The site on this putative DNA-damage-inducible protein from Aliivibrio poses a problem of mixed chemistry. Leucine, methionine and aromatic side chains lie beside a helix rich in charged residues and strands with backbone groups available for hydrogen bonding. A binder has to cover nonpolar surface while compensating any polar groups it removes from water.

Target sequence: MIYFPYILYKNVLVIYTVNCEVIMRIEMILNSALLPKNGTALIQQEMECRVWQRYPDARIRLRKGTSNHLEIYAPKNDKEAANKLIEEMFNDAEEWLYV

The starting design is a helical minibinder of 94 residues: MIAELLREAKRLNREIRRRIGGSSAASQATFGVGLMAVIVRGHARDVRRAARSGNASRRELRRLRRIDREIIRMLRELIRFLRRILRDADDADN

A model of the two together, with the target as the first chain:
């Protein structure tokens, strides 16, 4: 068995660990005025459920505001995927928002 | 009028996704259109419910008319935003 001095390769291990997972952050502001009661909480719950299935380490922040705004911080292909998940969530709204 | 505005917003969003899919602007456009579609469906559901009951109060009818006007305002703002995204994309191509 060949001994491999891992101390000299700690930087490699750190780099390897950083490259293993997609770091995603989603920030959403919702104007809740036209949403049903508890609409903001229901949207947060559904978004977390769908996003964390694919991106379990995603940080998701949603707050109420006077505007509707979405920012997704991720590589381009993962940003497109997250945006599609959010679009599908809204397409299915009869199943989880209007119950 | 709401249906026509939402159709136009959806058309503009398809064009934005075709030209610049994956950009932050395309993400914001898809979010805006998706959310407005949800709001429009909820409002339409409330309007149909009031019409079937035949007993909607004057207060409820005023509320529905206020929401109708607010949705129109929001859709017009959204359409202006989507058109600006496409103008910016056109300028970058030239």
């Amino acid at each position: 068995m060949i001994y491999f001095p891992y101390i000299l390769y700690k930087n490699v291990l750190v780099i390897y660990t950083v490259n293993c997972e997609v770091i995603m952050r989603i920030e959403m502001i919702l104007n809740s005025a036209l949403l049903p009661k508890n609409g903001t909480a229901l949207i947060q719950q559904e978004m977390e459920c769908r996003v964390w299935q694919r991106y379990p380490d995603a940080r998701i922040r949603l707050r109420k505001g006077t505007s509707n705004h979405l920012e997704i911080y991720a590589p381009k292909n993962d940003k497109e995927a997250a945006n599609k998940l959010i679009e599908e969530m809204f397409n299915d709204a009869e199943e989880w928002l209007y119950v | 009028m709401i249906a026509e505005l939402l159709r136009e917003a959806k058309r503009l969003n398809r064009e934005i996704r075709r030209r610049i899919g994956g950009s932050s602007a395309a993400s914001q456009a898809t979010f805006g259109v998706g959310l407005m579609a949800v709001i429009v469906r909820g409002h339409a559901r409330d309007v149909r419910r009031a019409a079937r009951s035949g007993n909607a109060s004057r207060r409820e009818l005023r509320r529905l008319r206020r929401i109708d006007r607010e949705i129109i305002r929001m859709l017009r703002e959204l359409i202006r935003f989507l058109r600006r995204i496409l103008r910016d994309a056109d300028d970058a191509d030239n």

Every structure and outcome here comes from computation, and none has been measured. Each trial modifies the current lead, which at first is the starting design.

## Trial 1: Glu70Arg

Glu70Arg, in binder helix 3, leaves predicted affinity about the same. The glutamate only grazes target Leu34, whereas arginine packs against it, presumably through its aliphatic stem. The extra contact and reversed charge bring no evident benefit, so Glu70 stays.

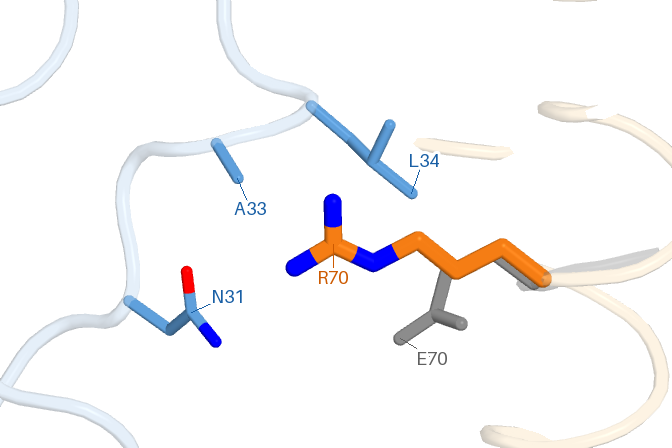
Glu70Arg near target Asn31, Ala33 and Leu34, with the old side chain gray, the new one orange and target residues blue. Throughout, dashed lines are the polar contacts of just the one model drawn; only those that persist from model to model count as bonds in the text.

## Trial 2: Glu70Met and Ile71Trp

The calculation is indifferent to Glu70Met with Ile71Trp, and neither is kept. Both new helix 3 side chains settle against target Leu34, but binder Ile67 loses its contact there. Among other small rearrangements, the design seems to trade one way of covering this leucine for another.

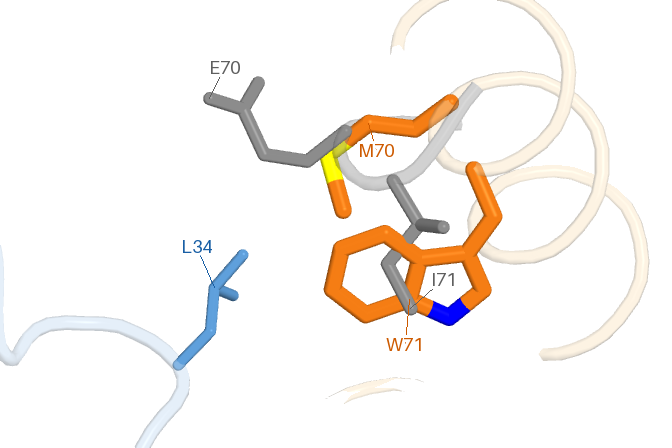
Glu70Met and Ile71Trp beside target Leu34.

## Trial 3: Phe31Gln

With Phe31Gln in helix 2, predicted binding is weaker. The phenylalanine sits among target Met28, Leu30, Asn68, His69, Leu70 and Phe90. Glutamine adds hydrogen bonds to the target backbone at Ile29, His69 and Leu70, but gives up Leu30 and Phe90. Those bonds probably cannot repay both the lost packing and the desolvation of an amide. Phe31 stays.

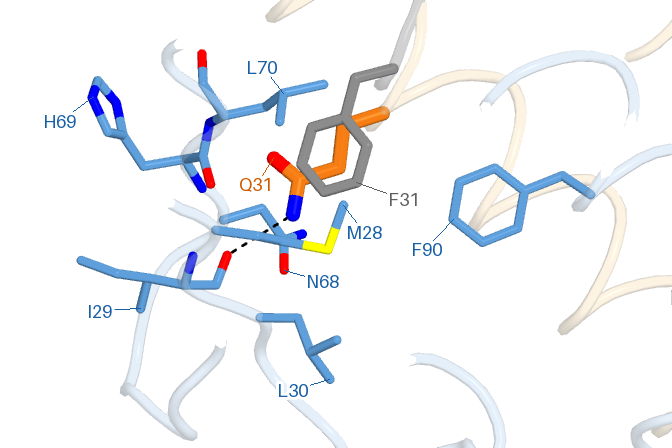
Phe31Gln among target Met28, Ile29, Leu30, Asn68, His69, Leu70 and Phe90.

## Trial 4: Phe31Asn and Met74Asn

Predicted affinity falls sharply with Phe31Asn and Met74Asn, and both are discarded. The short amide at binder position 31 packs against only target Met28 and Leu70 and bonds to the His69 backbone, while binder Gln28 loses its bonds to the target backbone. Position 74, in helix 3, skims target Leu34 either way. Underfilling at 31 is the likelier cause, though the two replacements are not separated.

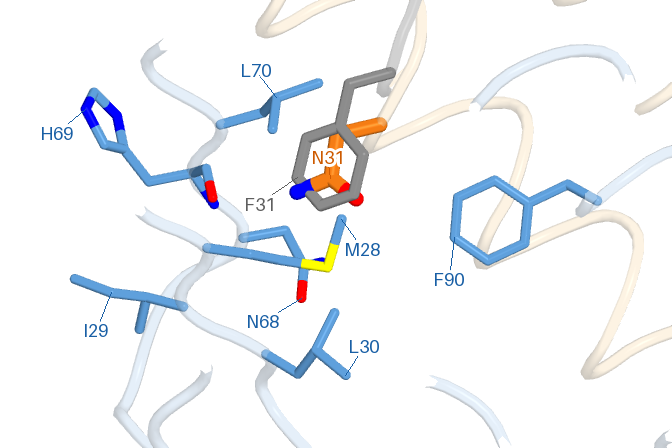
Phe31Asn with target Met28, Leu30, His69, Leu70 and Phe90.

## Trial 5: Gln28Met

Gln28Met, in helix 2, is disfavored by the calculation. Glutamine hydrogen bonds to the backbone of target Asn68 and Leu70 and rests against His69. Methionine touches His69 and Leu70 but cannot supply those bonds, and nothing compensates elsewhere, which plausibly explains the loss. The current lead keeps Gln28.

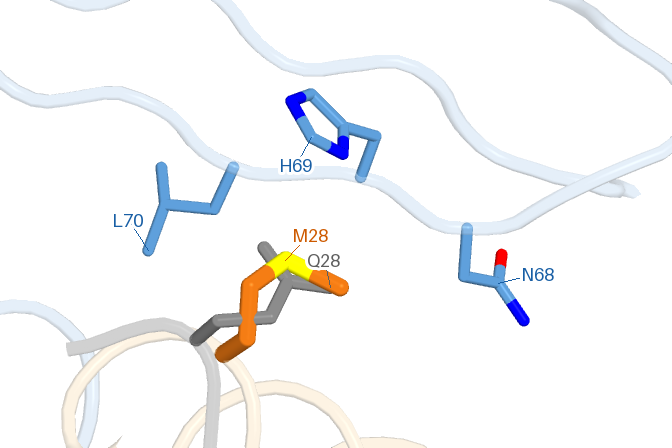
Gln28Met beside target Asn68, His69 and Leu70.

## Trial 6: Ala26Ser and Gly32Asn

With Ala26Ser and Gly32Asn, both in helix 2, predicted affinity rises, and the pair enters the current lead. The contacts do not explain why. Ser26, like the alanine, hardly reaches target Asn83, and Asn32 gains only a glancing contact with target Asn68. Replacing a flexible glycine may steady the helix, but neither replacement is tested alone.

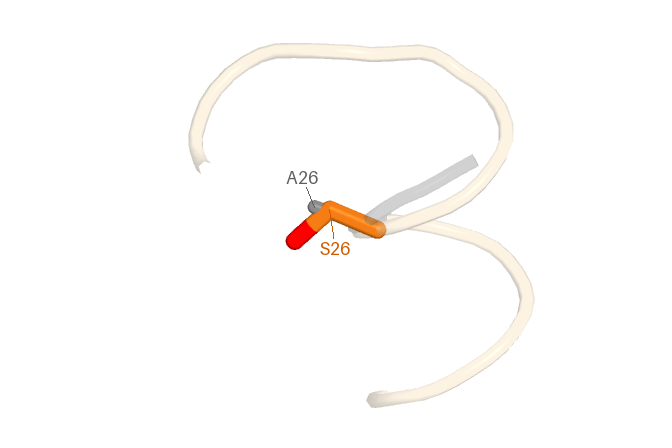
Ala26Ser, with no target residue close enough to be drawn.

## Trial 7: Gln28Leu and Phe31Tyr

Gln28Leu with Phe31Tyr leaves predicted binding essentially unchanged, and the pair is set aside. Leucine keeps the contact with target His69 but loses the bond to the Leu70 backbone. Tyrosine retains the ring's packing partners except target Leu30 and bonds to the Ile29 backbone. Binder Ser27, Asn32 and Gly42 also gain hydrogen bonds, so these additions may offset the loss at position 28.

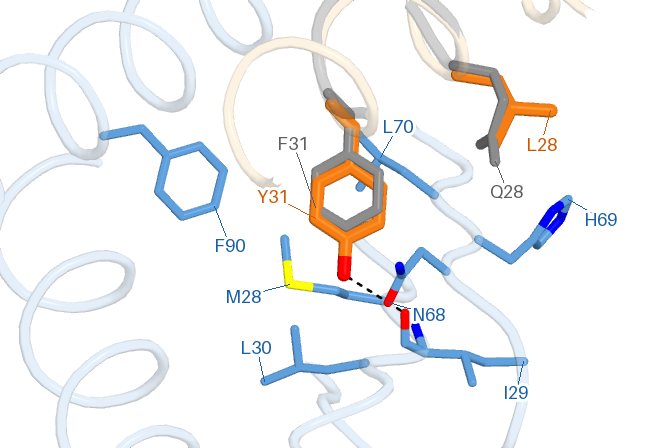
Phe31Tyr and Gln28Leu near target Met28, Ile29, His69, Leu70 and Phe90.

## Trial 8: Val38Met and Ile39Ala

Further along helix 2, Val38Met and Ile39Ala are predicted to destabilize the complex. Val38 lies against target Phe90, Ala93 and Tyr98, whereas methionine meets Ala93, Glu94 and Leu97. Ala39 still touches target Leu34, with less surface to offer. The binder shifts, and its Arg41 and Arg45 lose bonds to the target backbone, suggesting that the redistributed bulk fits poorly. Neither replacement is kept.

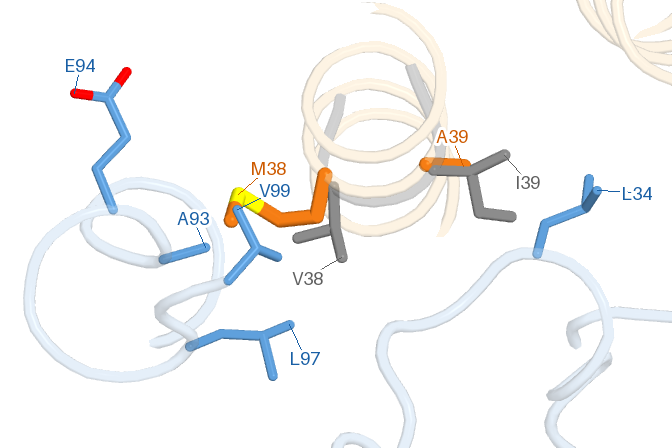
Val38Met and Ile39Ala near target Leu34, Ala93, Glu94 and Leu97, with the old binder laid onto the new pose.

## Trial 9: Glu70Arg

Glu70Arg, now in the presence of Ser26 and Asn32, again makes no appreciable difference to predicted affinity. Here both glutamate and arginine lean on target Leu34. That contact appears insensitive to the sign of the charge, and the current lead stands.

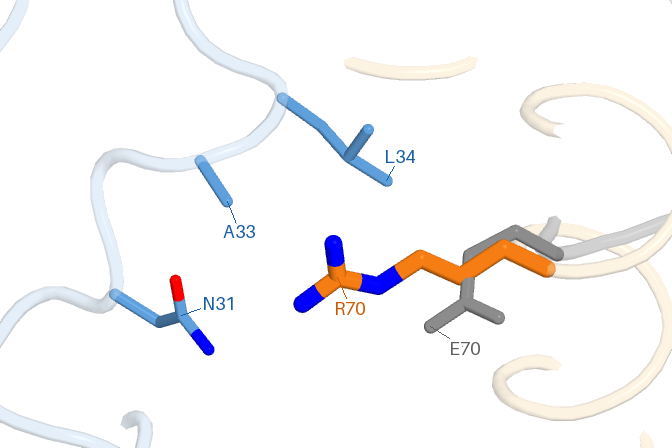
Glu70Arg beside target Asn31, Ala33 and Leu34.

## Trial 10: Leu35Phe, Val38Trp and Ile39Phe

Leu35Phe, Val38Trp and Ile39Phe together are expected to reduce affinity greatly, and all are dropped. Binder positions 35 and 38 both leave target Phe90: Phe35 picks up target Leu34 and Leu35, while Trp38 reaches Pro36, Leu97 and Val99. Phe39 stays on target Leu34. The pose moves, and binder Arg41 and Arg45 lose the same bonds as in trial 8. Three aromatic side chains are probably too bulky for this face of helix 2.

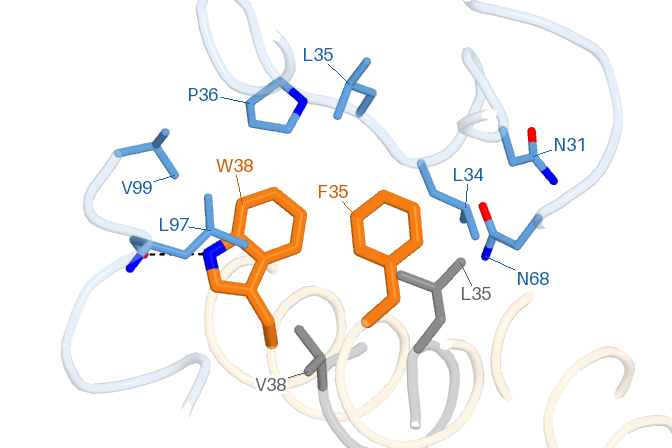
Val38Trp and Leu35Phe among target Leu34, Leu35, Pro36, Asn68, Leu97 and Val99.

## Trial 11: Thr30Met

Thr30Met, in helix 2, is predicted to stabilize the complex and is carried forward. Threonine contacts Asn83 and Glu87 on the target helix, and methionine keeps both while reaching Ile86. Burying that nonpolar side chain is a reasonable explanation, perhaps helped by a new hydrogen bond from binder Ser27 to target Asn83.

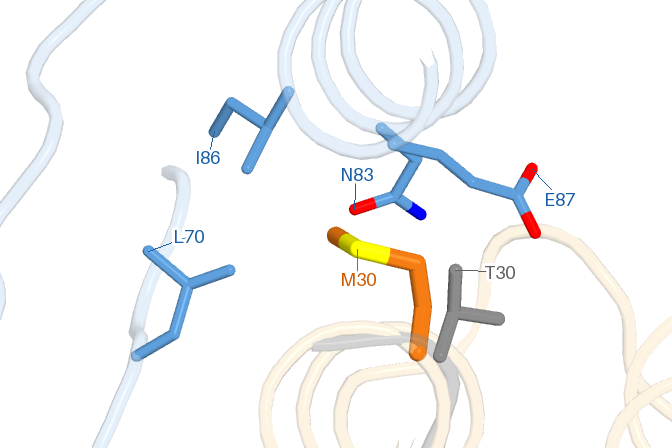
Thr30Met with target Leu70, Asn83, Ile86 and Glu87.

## Trial 12: Gln28Trp and Ile39Val

Predicted binding is weaker with Gln28Trp and Ile39Val, so neither is retained. Valine preserves the contact with target Leu34. Tryptophan, however, merely brushes target Asn68 and His69, forfeiting glutamine's bonds to His69 and to the Asn68 and Leu70 backbone. This looks like the main cost, and polar contacts gained elsewhere apparently fail to cover it.

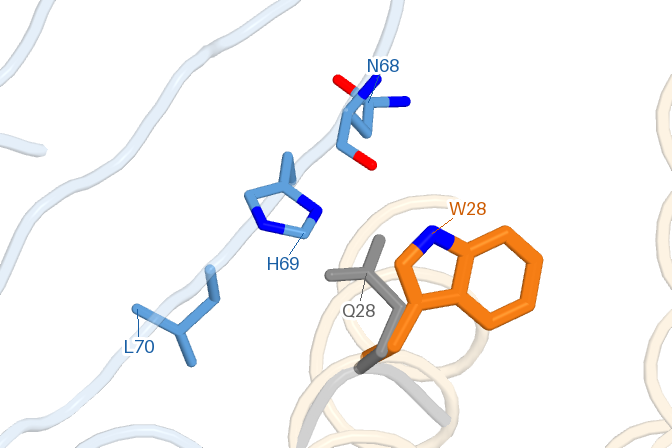
Gln28Trp beside target Asn68, His69 and Leu70.

## Trial 13: Gln28Ser

Predicted affinity holds steady with Gln28Ser. Though shorter, serine still hydrogen bonds to target His69 and the Leu70 backbone, and binder Asn32 takes over the bond to the Asn68 backbone. A small polar residue seems sufficient when the network survives, but without a gain Gln28 remains.

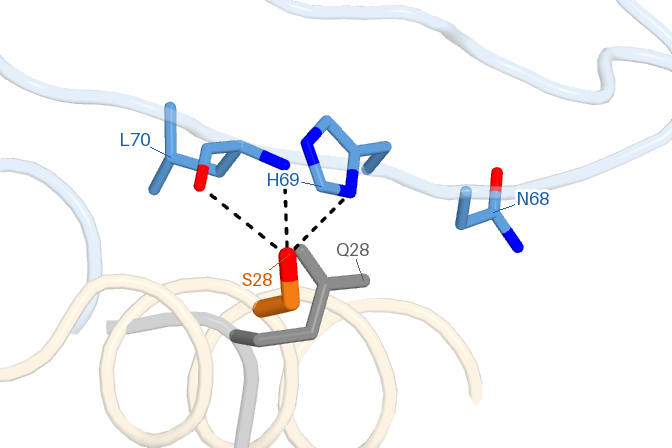
Gln28Ser next to target Asn68, His69 and Leu70.

## Trial 14: Ala25Ser and Ser27Leu

The calculation disfavors Ala25Ser with Ser27Leu, early in helix 2, and the current lead is unchanged. Position 25 has no persistent target contact in either form. Leu27 exchanges serine's hydrogen bond to target Asn83 for packing against Leu70, Ile72 and Asn83. Meanwhile binder Met30 loses target Ile86, and Gln28 its bond to target Asn68, so the leucine may be displacing useful neighbors.

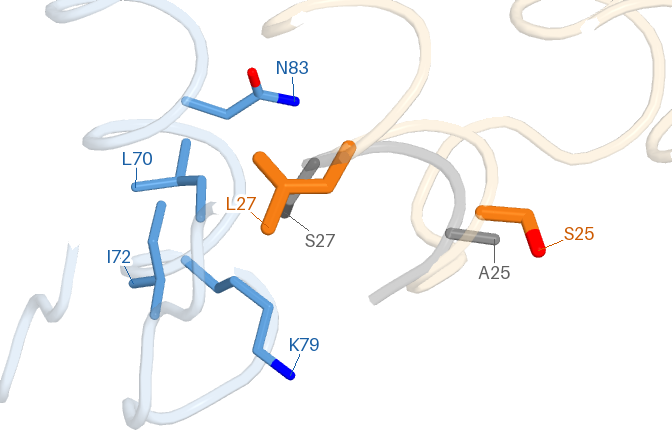
Ser27Leu and Ala25Ser with target Leu70, Ile72, Lys79 and Asn83.

## Trial 15: Met30Thr, Phe31Met and Ile67Thr

Met30Thr, Phe31Met and Ile67Thr together make predicted binding stronger, and all enter the current lead. The binder repositions, so the restored Thr30 meets target Glu87, Phe90 and Asn91, leaving Asn83 and Ile86. Met31 keeps all of phenylalanine's partners except target Leu30, while Thr67, in helix 3, largely withdraws from target Leu34.

A flexible hydrophobe at 31 may permit a seating that suits threonine at 30, but no single replacement can be credited. Binder Arg17 also gains target Asn91, although it does so in the disfavored trials 8 and 10 too.

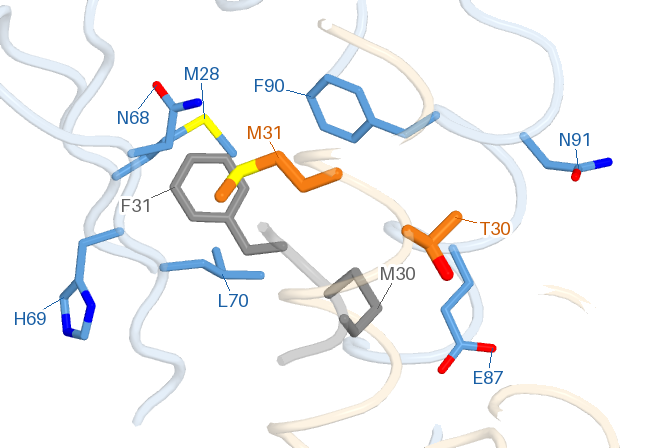
Phe31Met and Met30Thr among target Met28, Asn68, His69, Leu70, Glu87, Phe90 and Asn91.

## Trial 16: Gly21Tyr, Arg41His and Arg45Met

With Gly21Tyr, Arg41His and Arg45Met, predicted affinity falls steeply, and the set is rejected. The two helix 2 arginines donate hydrogen bonds to the target backbone at Glu94, Leu97 and Val99. His41 offers only packing, and Met45 has no lasting contact. In the binder loop, Tyr21 reaches target Lys76, Asn77 and Glu80, and the pose changes. Losing the arginines' hold on the target's tail is a likely cause, though removing the loop glycine could also matter.

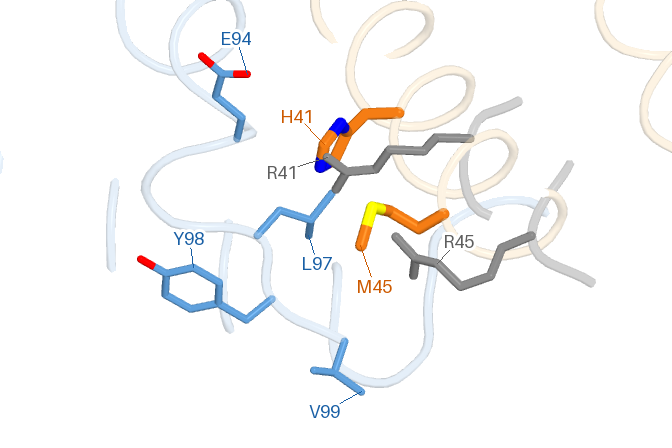
Arg41His and Arg45Met near target Glu94, Leu97, Tyr98 and Val99.

## Trial 17: Ser23Val, Ser27Ala and Ala37Val

Ser23Val, Ser27Ala and Ala37Val are jointly neutral in the calculation and are not adopted. Loop position 23 remains at the margin of the interface, and position 37 contacts target Glu94 either way. Ala27 loses the hydroxyl bond to target Asn83 but still packs against Asn83 and Ile86, and its backbone bonds to Glu87, perhaps an even exchange.

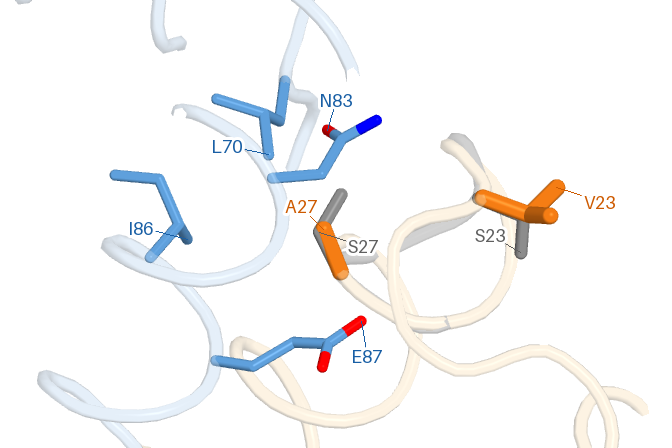
Ser27Ala and Ser23Val with target Leu70, Asn83, Ile86 and Glu87.

## What the target wants from a binder

The best design overall comes from trial 15: MIAELLREAKRLNREIRRRIGGSSASSQATMNVGLMAVIVRGHARDVRRAARSGNASRRELRRLRRTDREIIRMLRELIRFLRRILRDADDADN

It differs from the start by Ala26Ser, Phe31Met, Gly32Asn and Ile67Thr, and its predicted binding is much stronger, with a confidently modelled interface.

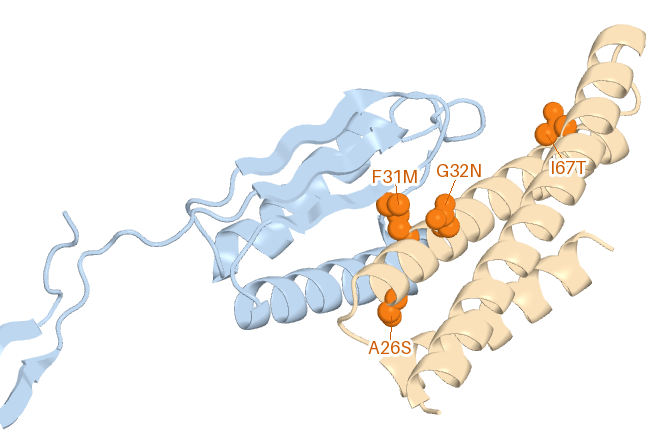
The final complex, with the target pale blue, the binder pale orange and side chains that differ from the start as orange spheres.

The predictions favor an interface carried by helix 2. Binder position 31 needs a sizeable, largely nonpolar side chain spanning target Met28, Leu70 and Phe90: methionine, phenylalanine and tyrosine all do this, whereas the amides miss Phe90. Positions 35, 38 and 39 fare best, among the combinations tried, as leucine, valine and isoleucine. Position 30 appears to depend on the pose, with methionine favored in one and threonine serving in the final one.

Around this core, the predictions favor hydrogen bonding: glutamine or serine at 28 for the target backbone near Leu70, and arginines at 41 and 45 for the target's tail. They also favor Ser26 and Asn32 as a pair, and a small residue at 27. They argue against crowding positions 35 to 39 with aromatics or giving up bonds to the target backbone without compensation, and they show no reward for extra packing from helix 3 onto target Leu34.